# Fitting an antibody to a DUF5659 protein

The surface this antibody Fv covers is a set of strands bordered by helices, where charged side chains mingle with hydrophobic ones. It belongs to the DUF5659 domain-containing protein of Desulfosarcina alkanivorans.

Target sequence: MSVQSQRLETTDIYKSAVFLCNGGRLAGVRFKERKRGIVSFLIEGDGILQVDLDYRNGSAQVNALQLRHTLNHLRDVLFTRLREQGERKHGNRTGGHRSGQAY

Starting Fv: VH: DVKLVESGGGLVKLGGSLKLSCAASGFTFSSYWMSWVRQTPEKRLELVATIYSVDDQKYHPDTMKGRFTISRDNAKNTLYLQMSSLKSEDTALYYCARDGDTSDAIIAYWGQGTTLTVSS VL: DVVMTQTPLSLPVSLGDPASISCRSSQSLLDSEGNTYLHWYLQKPGQSPKLLIYKVSNRASGVPDKFSGSGSGTDFTLKISRVEAEDQGVYFCSQDFFRPQTFGGGTKLEIK

Predicted starting complex, target first:
């Protein structure tokens, strides 16, 4: 059987950057709390649960310059998504976020 | 209102090909994760594919790889599923789905579905 | 793949009675941040599925408070406090913590 990719979705940009420095890949982003501007990052990769454990235990290792560049990249992605939400606000007033499909 | 309308289903012979479409409206199409989910005649639900919002990265379960390809055209607000080498087990109702705004569910809004029947 | 097991498969219920549906996952759905990625969908007769509850216990927009979800780790429960005719359909649990996302086999709830 092939090794299954695991997902980790987190709002913690520092944890996200550590994962990306350790073989993770940014697969996507989405809003968790639109009015507060909270965005989650979807990170994928083999062994990502072990990296998560290392992060929580204080044993995760990163190259400092790589971490800085990765954080800057994630902030750019976040800023771009927040800018798109501002533009979408006028287009969505006509119906984009109505809850009519819930129950 | 979020609206998802699937089309392109029909009757196809074993080994054939078909492309499904999903017309989307009521939201900024390029900003959302989109999926295809199918419902078999036994009513089981199965993920077919997901396309994400960063660089249109794609995920296909191993059972779908090589035969099915998700794609989208953001200018036309349309999601696609290209299917080839069709098998009888691919007979199902195929749903287009979008992720949630305020929920964490990757599959939160569903269309009405389009039926694919693969004849022997 | 993570296997999602629902019980019962068929649930006949008298009008006005409570109902309870179980879902068990083959692996824990709890992440290191305290999120548990277990969702419930309802497919009413002749309709597509709709999100009912996300992350164990959060009701989707417009879902009445007679629906409640609970559980942790691998064992989850959906409860309906008073079943009405409009609650009939097939209930699915699902996980999207592991790829591929997987669904339970469904529980058909019907008024007897």
């Amino acid at each position: 059987m092939s090794v299954q990719s695991q997902r980790l979705e987190t709002t913690d940009i520092y944890k996200s950057a550590v994962f990306l420095c350790n073989g993770g890949r940014l697969a996507g982003v989405r809003f968790k709390e639109r009015k507060r501007g909270i965005v989650s990052f979807l990170i994928e990769g083999d062994g990502i649960l072990q990296v998560d454990l290392d992060y929580r235990n204080g044993s995760a290792q990163v190259n400092a310059l790589q971490l800085r560049h990765t954080l800057n990249h994630l902030r750019d992605v976040l800023f771009t998504r927040l800018r798109e939400q501002g533009e979408r606000k006028h287009g969505n007033r006509t119906g984009g976020h109505r809850s009519g499909q819930a129950y | 209102d979020v609206k998802l309308v699937e089309s392109g289903g029909g009757l196809v012979k074993l080994g054939g090909s078909l492309k499904l479409s999903c017309a989307a409206s009521g939201f900024t199409f390029s900003s959302y994760w989109m999926s295809w989910v199918r419902q078999t005649p036994e009513k089981r639900l199965e993920l077919v594919a997901t396309i994400y919002s960063v660089d249109d990265q794609k995920y296909h379960p191993d059972t779908m790889k090589g035969r099915f390809t998700i794609s989208r055209d953001n200018a036309k607000n349309t999601l696609y599923l290209q299917m080839s080498s069709l098998k009888s087990e691919d007979t199902a109702l195929y749903y287009c789905a979008r992720d949630g705004d305020t929920s964490d569910a990757i599959i939160a809004y569903w269309g009405q579905g389009t039926t694919l029947t693969v004849s022997s | 793949d993570v296997v999602m097991t629902q019980t019962p498969l068929s649930l006949p219920v008298s009008l006005g009675d409570p109902a309870s549906i179980s879902c068990r996952s083959s692996q824990s759905l709890l992440d290191s941040e305290g999120n548990t990625y277990l969702h419930w969908y309802l497919q009413k007769p002749g309709q597509s599925p709709k999100l009912l509850i996300y992350k164990v216990s959060n009701r989707a927009s417009g879902v009445p408070d007679k629906f409640s979800g609970s559980g942790s780790g691998t064992d989850f429960t959906l409860k309906i406090s008073r079943v009405e005719a409009e609650d009939q359909g097939v209930y699915f649990c699902s996980q999207d913590f592991f790829r591929p996302q997987t669904f339970g086999g469904g529980t058909k709830l019907e008024i007897k």

All structures and changes in binding here come from computation, not experiment. Antibody residues carry H: (heavy) or L: (light) and are numbered sequentially along each chain; target residues have no prefix. Each mutant is built on and compared with the parent, the best design so far.

## 1. H:Y52W

What happens when a CDR-H2 tyrosine becomes tryptophan?

Prediction: H:Y52W underperforms in silico. H:Tyr52 rests against Ala27, whereas the mutant cannot be placed reliably on the target. The larger ring may fit this spot poorly.

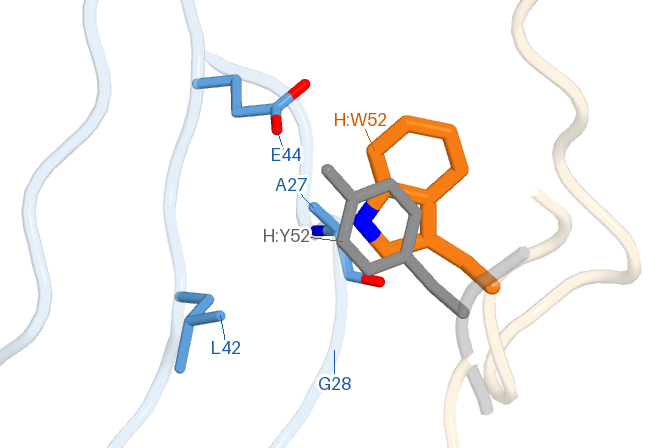
H:Y52W near Ala27, Gly28, Leu42 and Glu44, with the old side chain gray, the new one orange and target residues blue. Here and below, any dashes link polar atoms that lie close in one sampled model; a bond that most other predictions lack is treated as absent in the text.

## 2. H:S53F/L:S32Q

What comes of enlarging serines in CDR-H2 and CDR-L1?

Prediction: This pair makes a far poorer predicted binder. H:Ser53 only grazes Gly28, while L:Ser32 hydrogen-bonds to Asp52 and lies against Arg56. Glutamine may be too long to preserve that bond, but no dependable complex emerges, and either substitution could be responsible.

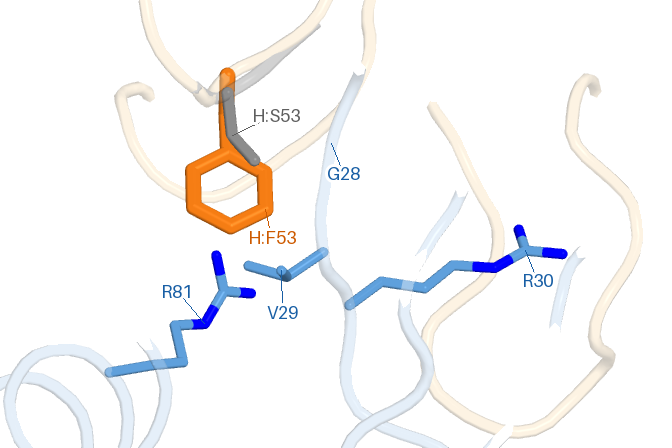
H:S53F overlaid on the parent's pose, near Gly28, Val29, Arg30 and Arg81.

## 3. H:R98F/H:D104K

How does CDR-H3 respond to removing one charge and reversing another?

Prediction: The combination is computed to be unfavorable. Neither residue at H:98 makes a lasting target contact. H:Asp104 forms a salt bridge with Lys32 and a backbone hydrogen bond to Arg30; lysine loses both and merely brushes Arg7. These basic neighbors may repel it, though H:R98F could also alter the loop.

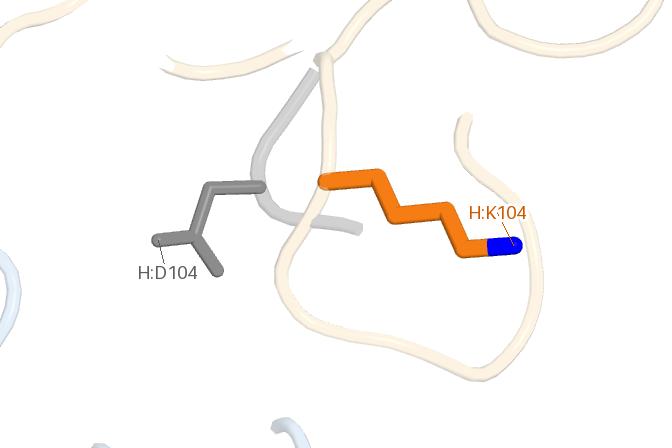
H:D104K, with the parent overlaid on the new pose and no target residue close enough to draw.

## 4. L:D96G/L:P100S

What do glycine and serine do in CDR-L3?

Prediction: Their predicted effect is strongly negative. L:Asp96 holds Arg7 through a salt bridge and a backbone hydrogen bond, while L:Pro100 has no steady partner. The mutant's placement is uncertain. Losing the aspartate or loosening the loop might explain the result.

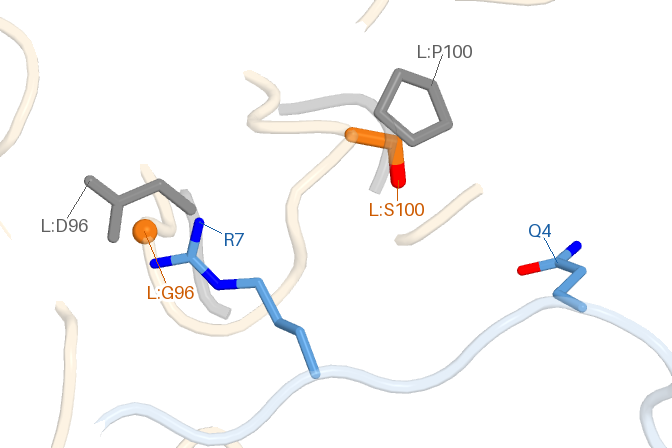
L:D96G/L:P100S beside Gln4 and Arg7.

## 5. H:G100L

What if a CDR-H3 glycine becomes leucine?

Prediction: H:G100L leaves computed binding about the same, and the parent stays. Glycine skims Arg30; leucine finds no consistent contact. The antibody shifts, and the Arg30 salt bridge passes from H:Asp99 to H:Asp104. H:Thr102 gains a hydrogen bond to Arg81 while H:Ile106 leaves Arg7, so gains may offset losses.

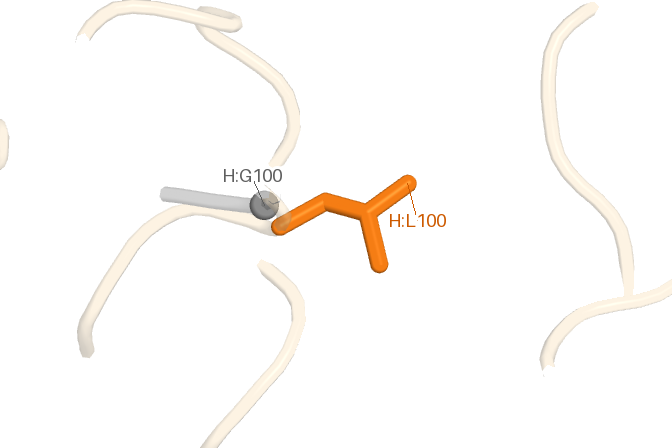
H:G100L, with the parent overlaid on the new pose and no target residue within drawing range.

## 6. H:T28E/L:R99W

How do glutamate in CDR-H1 and tryptophan in CDR-L3 fare?

Prediction: The mutant underperforms badly in silico. H:Thr28 hardly reaches Arg88, but L:Arg99, although near the like-charged Arg25, packs and pairs with Glu44. Tryptophan cannot supply that salt bridge. This is a plausible cause, though the two substitutions are not separated and yield no trustworthy pose.

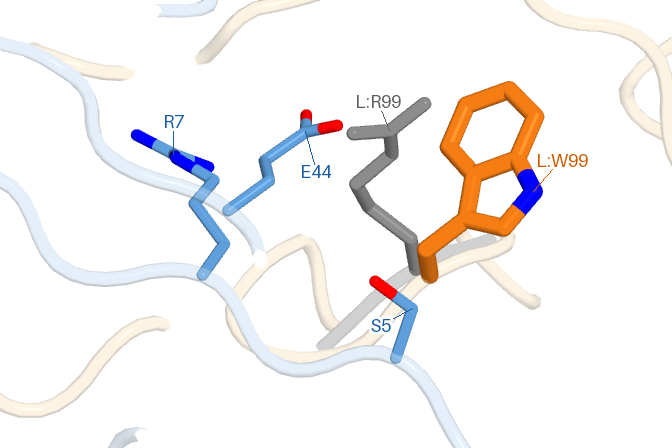
L:R99W with Ser5, Arg7 and Glu44.

## 7. H:W33D/H:V54D

What follows when aspartates replace hydrophobic residues in CDR-H1 and CDR-H2?

Prediction: Together they are computed to be highly unfavorable. H:Trp33 lies on Leu42, and H:Val54 lightly touches Leu26, Ala27 and Gly28. The mutant has no well-defined binding arrangement, perhaps because burying carboxylates against this nonpolar patch is costly.

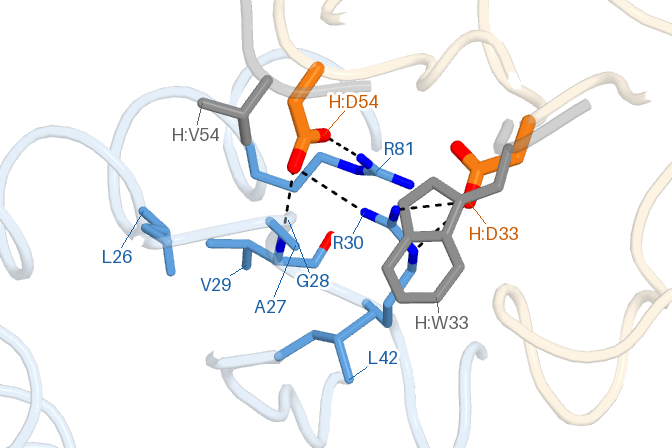
H:W33D/H:V54D near Leu26, Ala27, Gly28 and Leu42.

## 8. L:E33H

How does histidine compare with glutamate in CDR-L1?

Prediction: L:E33H is a much poorer predicted binder. L:Glu33 packs against and hydrogen-bonds to Thr10, and forms a salt bridge with Lys15. The histidine's contacts cannot be assigned reliably, but a mostly neutral ring probably cannot replace the carboxylate's charge pairing.

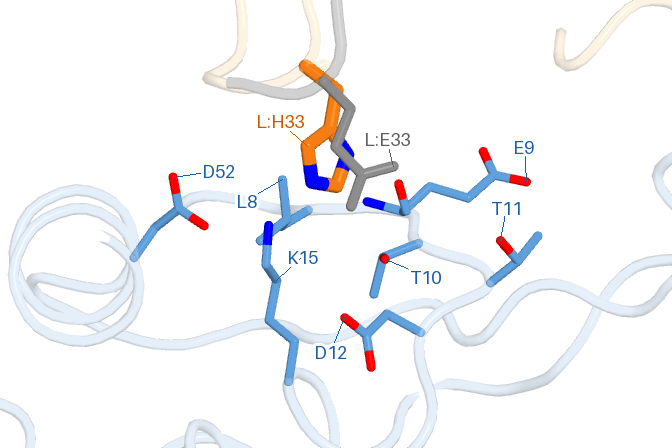
L:E33H among Leu8, Thr10, Lys15 and Asp52.

## 9. L:P100S

What does this CDR-L3 substitution do alone?

Prediction: L:P100S outperforms in silico and becomes the parent. Neither proline nor serine steadily contacts the target, suggesting an indirect effect through loop shape. H:Tyr52 gains a hydrogen bond to Arg7, L:Phe97 meets Gln6, and L:Lys55 is no longer near the like-charged Lys32. The salt bridge from L:Asp96 to Arg7 is lost, so it appears dispensable. Even so, mutant 4's decline now points to L:D96G, alone or in combination.

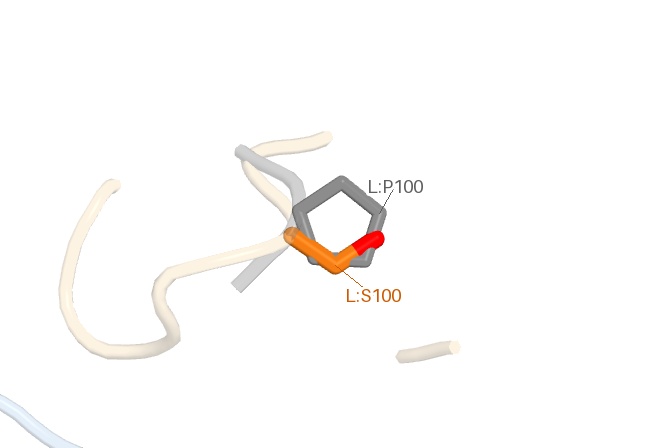
L:P100S, with the earlier parent overlaid on the new pose and no target residue near enough to show.

## 10. H:F27A/H:W33T

What happens when two CDR-H1 aromatics give way to small residues?

Prediction: The predicted effect is positive, and both substitutions carry forward. Alanine drops H:Phe27's faint contact with Arg88. In the parent, H:Trp33 covers Arg7, Ala27, Gly28 and Leu42 and hydrogen-bonds to the Ala27 backbone; threonine keeps only that bond. Elsewhere, H:Tyr52 settles against Arg25 and L:Glu33 pairs with Arg56, while hydrogen bonds to Arg25 and Arg30 disappear. The large ring seems unnecessary, but these contacts do not clearly explain the gain, and neither substitution earns sole credit.

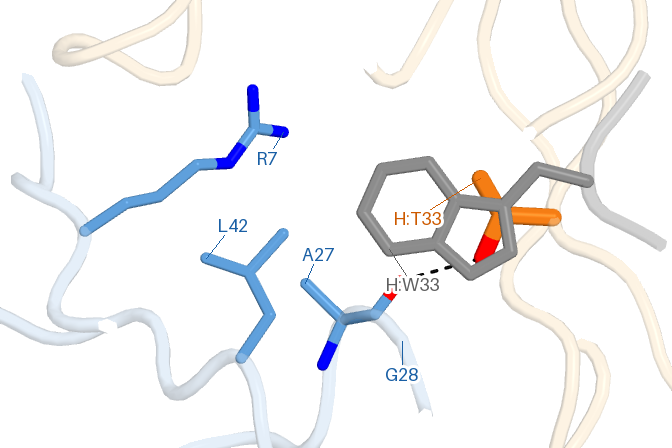
H:W33T with Arg7, Ala27, Gly28 and Leu42.

## 11. H:S53Y

How does tyrosine fare in place of this CDR-H2 serine?

Prediction: H:S53Y is a better predicted binder and becomes the parent. Serine has no steady contact, whereas tyrosine reaches Leu26 and Val77. H:Val54 gives up Leu26, and H:Gln57 regains its hydrogen bond to Arg25. Covering hydrophobic surface between strand and helix likely helps. An aromatic fits here, which casts suspicion on L:S32Q in mutant 2, although that parent differs.

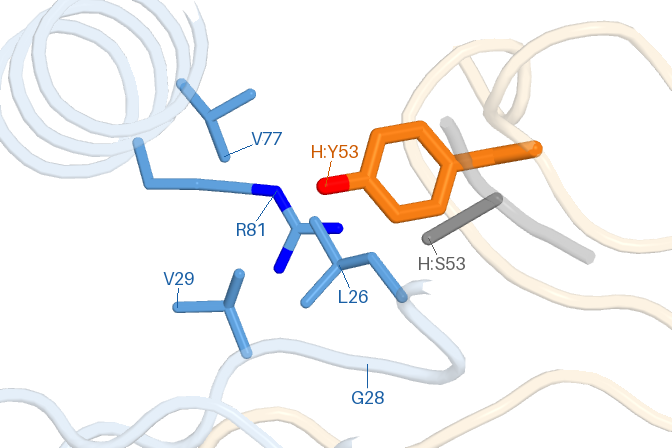
H:S53Y near Leu26, Gly28, Val29, Val77 and Arg81.

## 12. H:G100I

What if the CDR-H3 glycine becomes isoleucine?

Prediction: H:G100I is computed to be strongly unfavorable. Glycine grazes Val29 and Arg30; isoleucine bonds to Arg30 through its backbone. New salt bridges form elsewhere, but H:Tyr52 and H:Ile106 lose contacts with Arg7, and H:Asp101 its pairing with Arg88. Since leucine is tolerated in an earlier parent, branching beside the backbone may matter more than size.

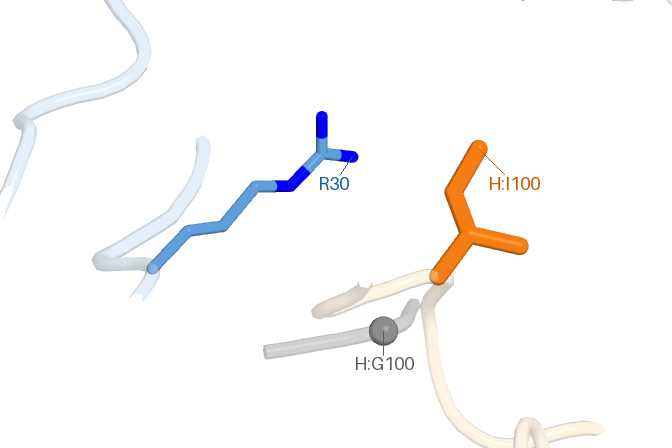
H:G100I beside Arg30.

## 13. L:S100H

What does histidine do at this CDR-L3 position?

Prediction: The predicted effect of L:S100H is neutral, so serine stays. A glancing contact with Gln4 becomes a backbone hydrogen bond, while L:Gln101 loses its bond to Arg7. The exchange may be roughly even.

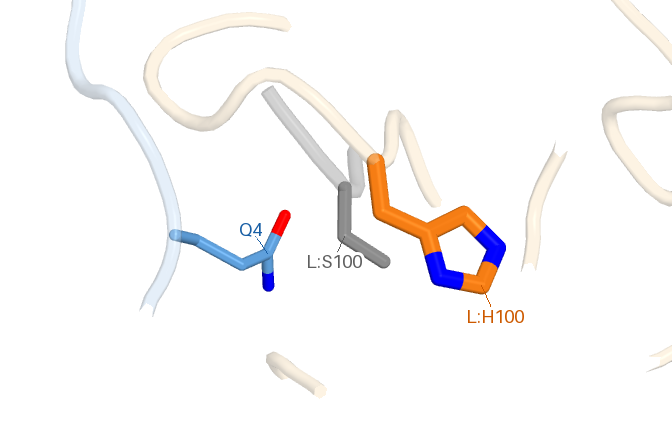
L:S100H beside Gln4.

## 14. L:D96I/L:S100T

How does CDR-L3 take two beta-branched residues?

Prediction: In silico, this mutant underperforms by a wide margin. Isoleucine retains L:Asp96's backbone bond to Arg7, and threonine loses serine's slight touch on Gln4. The antibody shifts: H:Tyr53 gains contacts, but H:Thr33 loses its Ala27 bond and H:Tyr52 its packing against Arg25 and Glu44. Either substitution might reshape the loop and displace the heavy chain.

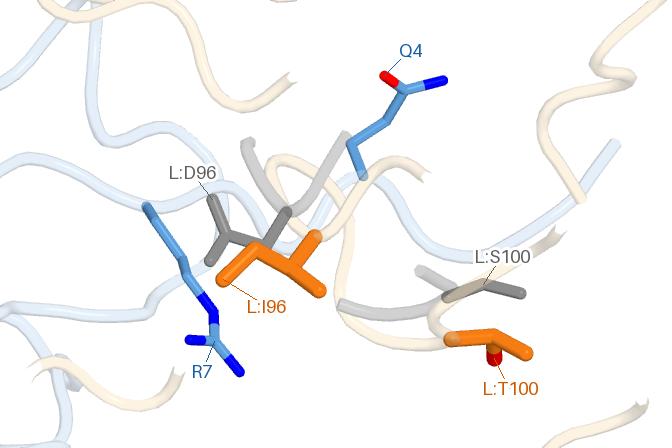
L:D96I/L:S100T with Gln4 and Arg7.

## 15. H:Y52N/L:N35R

What results from asparagine in CDR-H2 and arginine in CDR-L1?

Prediction: The pair gives a poorer predicted binder. H:Asn52 keeps tyrosine's Ala27 contact and Glu44 hydrogen bond, but lacks its Arg7 bond and its packing against Arg25 and Glu44. L:Arg35 preserves the bond to the Glu9 backbone and adds packing there, yet brings positive charge near Lys32. Lost coverage and repulsion could both contribute.

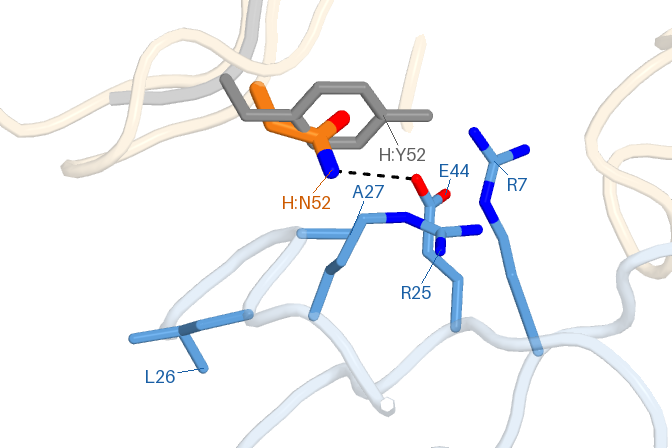
H:Y52N among Arg7, Arg25, Leu26, Ala27 and Glu44.

## 16. H:I106P

What happens when proline replaces a CDR-H3 isoleucine?

Prediction: H:I106P has a large negative predicted effect. Isoleucine sits against Arg7 and Leu42; proline only brushes Arg30. H:Tyr52, L:Asp96 and L:Gln101 lose their hydrogen bonds to Arg7, although L:Asp96 regains its salt bridge. Isoleucine probably helps position Arg7, and proline may also distort the loop.

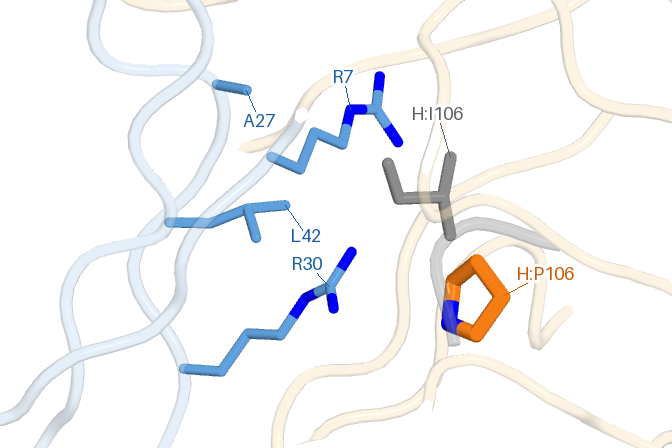
H:I106P near Arg7, Ala27, Arg30 and Leu42.

## 17. H:D104N

What comes of swapping this CDR-H3 acid for its amide?

Prediction: H:D104N performs about like the parent in silico and is not kept. Aspartate pairs with Arg30 but lies near the like-charged Glu9; asparagine simply rests on Arg30. Losing an attraction and a repulsion together may balance out.

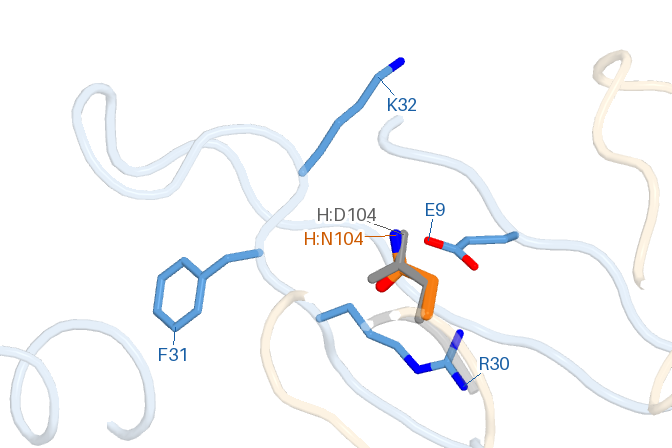
H:D104N with Glu9, Arg30, Phe31 and Lys32.

## What the target wants

The best design is mutant 11, carrying H:F27A/H:W33T/H:S53Y/L:P100S. It is a far better predicted binder than the starting Fv, with a confidently modelled interface.

Final Fv: VH: DVKLVESGGGLVKLGGSLKLSCAASGATFSSYTMSWVRQTPEKRLELVATIYYVDDQKYHPDTMKGRFTISRDNAKNTLYLQMSSLKSEDTALYYCARDGDTSDAIIAYWGQGTTLTVSS VL: DVVMTQTPLSLPVSLGDPASISCRSSQSLLDSEGNTYLHWYLQKPGQSPKLLIYKVSNRASGVPDKFSGSGSGTDFTLKISRVEAEDQGVYFCSQDFFRSQTFGGGTKLEIK

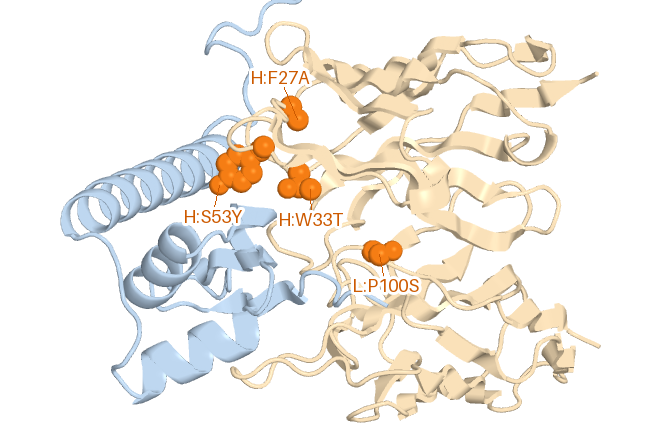
The whole final complex, with the target pale blue, the binder pale orange and side chains that differ from the start as orange spheres.

The predictions favor surrounding Arg7 with hydrophobic packing from H:Ile106 and hydrogen bonds from H:Tyr52, L:Gln101 and the backbones of L:Asp96 and L:Phe97. Tyrosine suits H:52, where it combines packing with hydrogen bonding, and H:53, where it covers Leu26 and Val77. A small hydrogen-bonding threonine at H:33 is favored together with alanine at H:27, and serine is preferred to proline at L:100.

Around this center, the predictions favor an acid at L:33 for Lys15. Evidence from paired substitutions, which is less certain, supports keeping L:Ser32 for Asp52, L:Arg99 for Glu44, and aspartate at L:96. CDR-H3 acids meet Arg30 and Arg88, though a neutral amide also serves at H:104.

The clearest things to avoid, by these predictions, are tryptophan at H:52, isoleucine at H:100, proline at H:106 and histidine at L:33. More tentatively, they disfavor acids against the nonpolar patch around Ala27 and Leu42, and added positive charge near Arg30 and Lys32.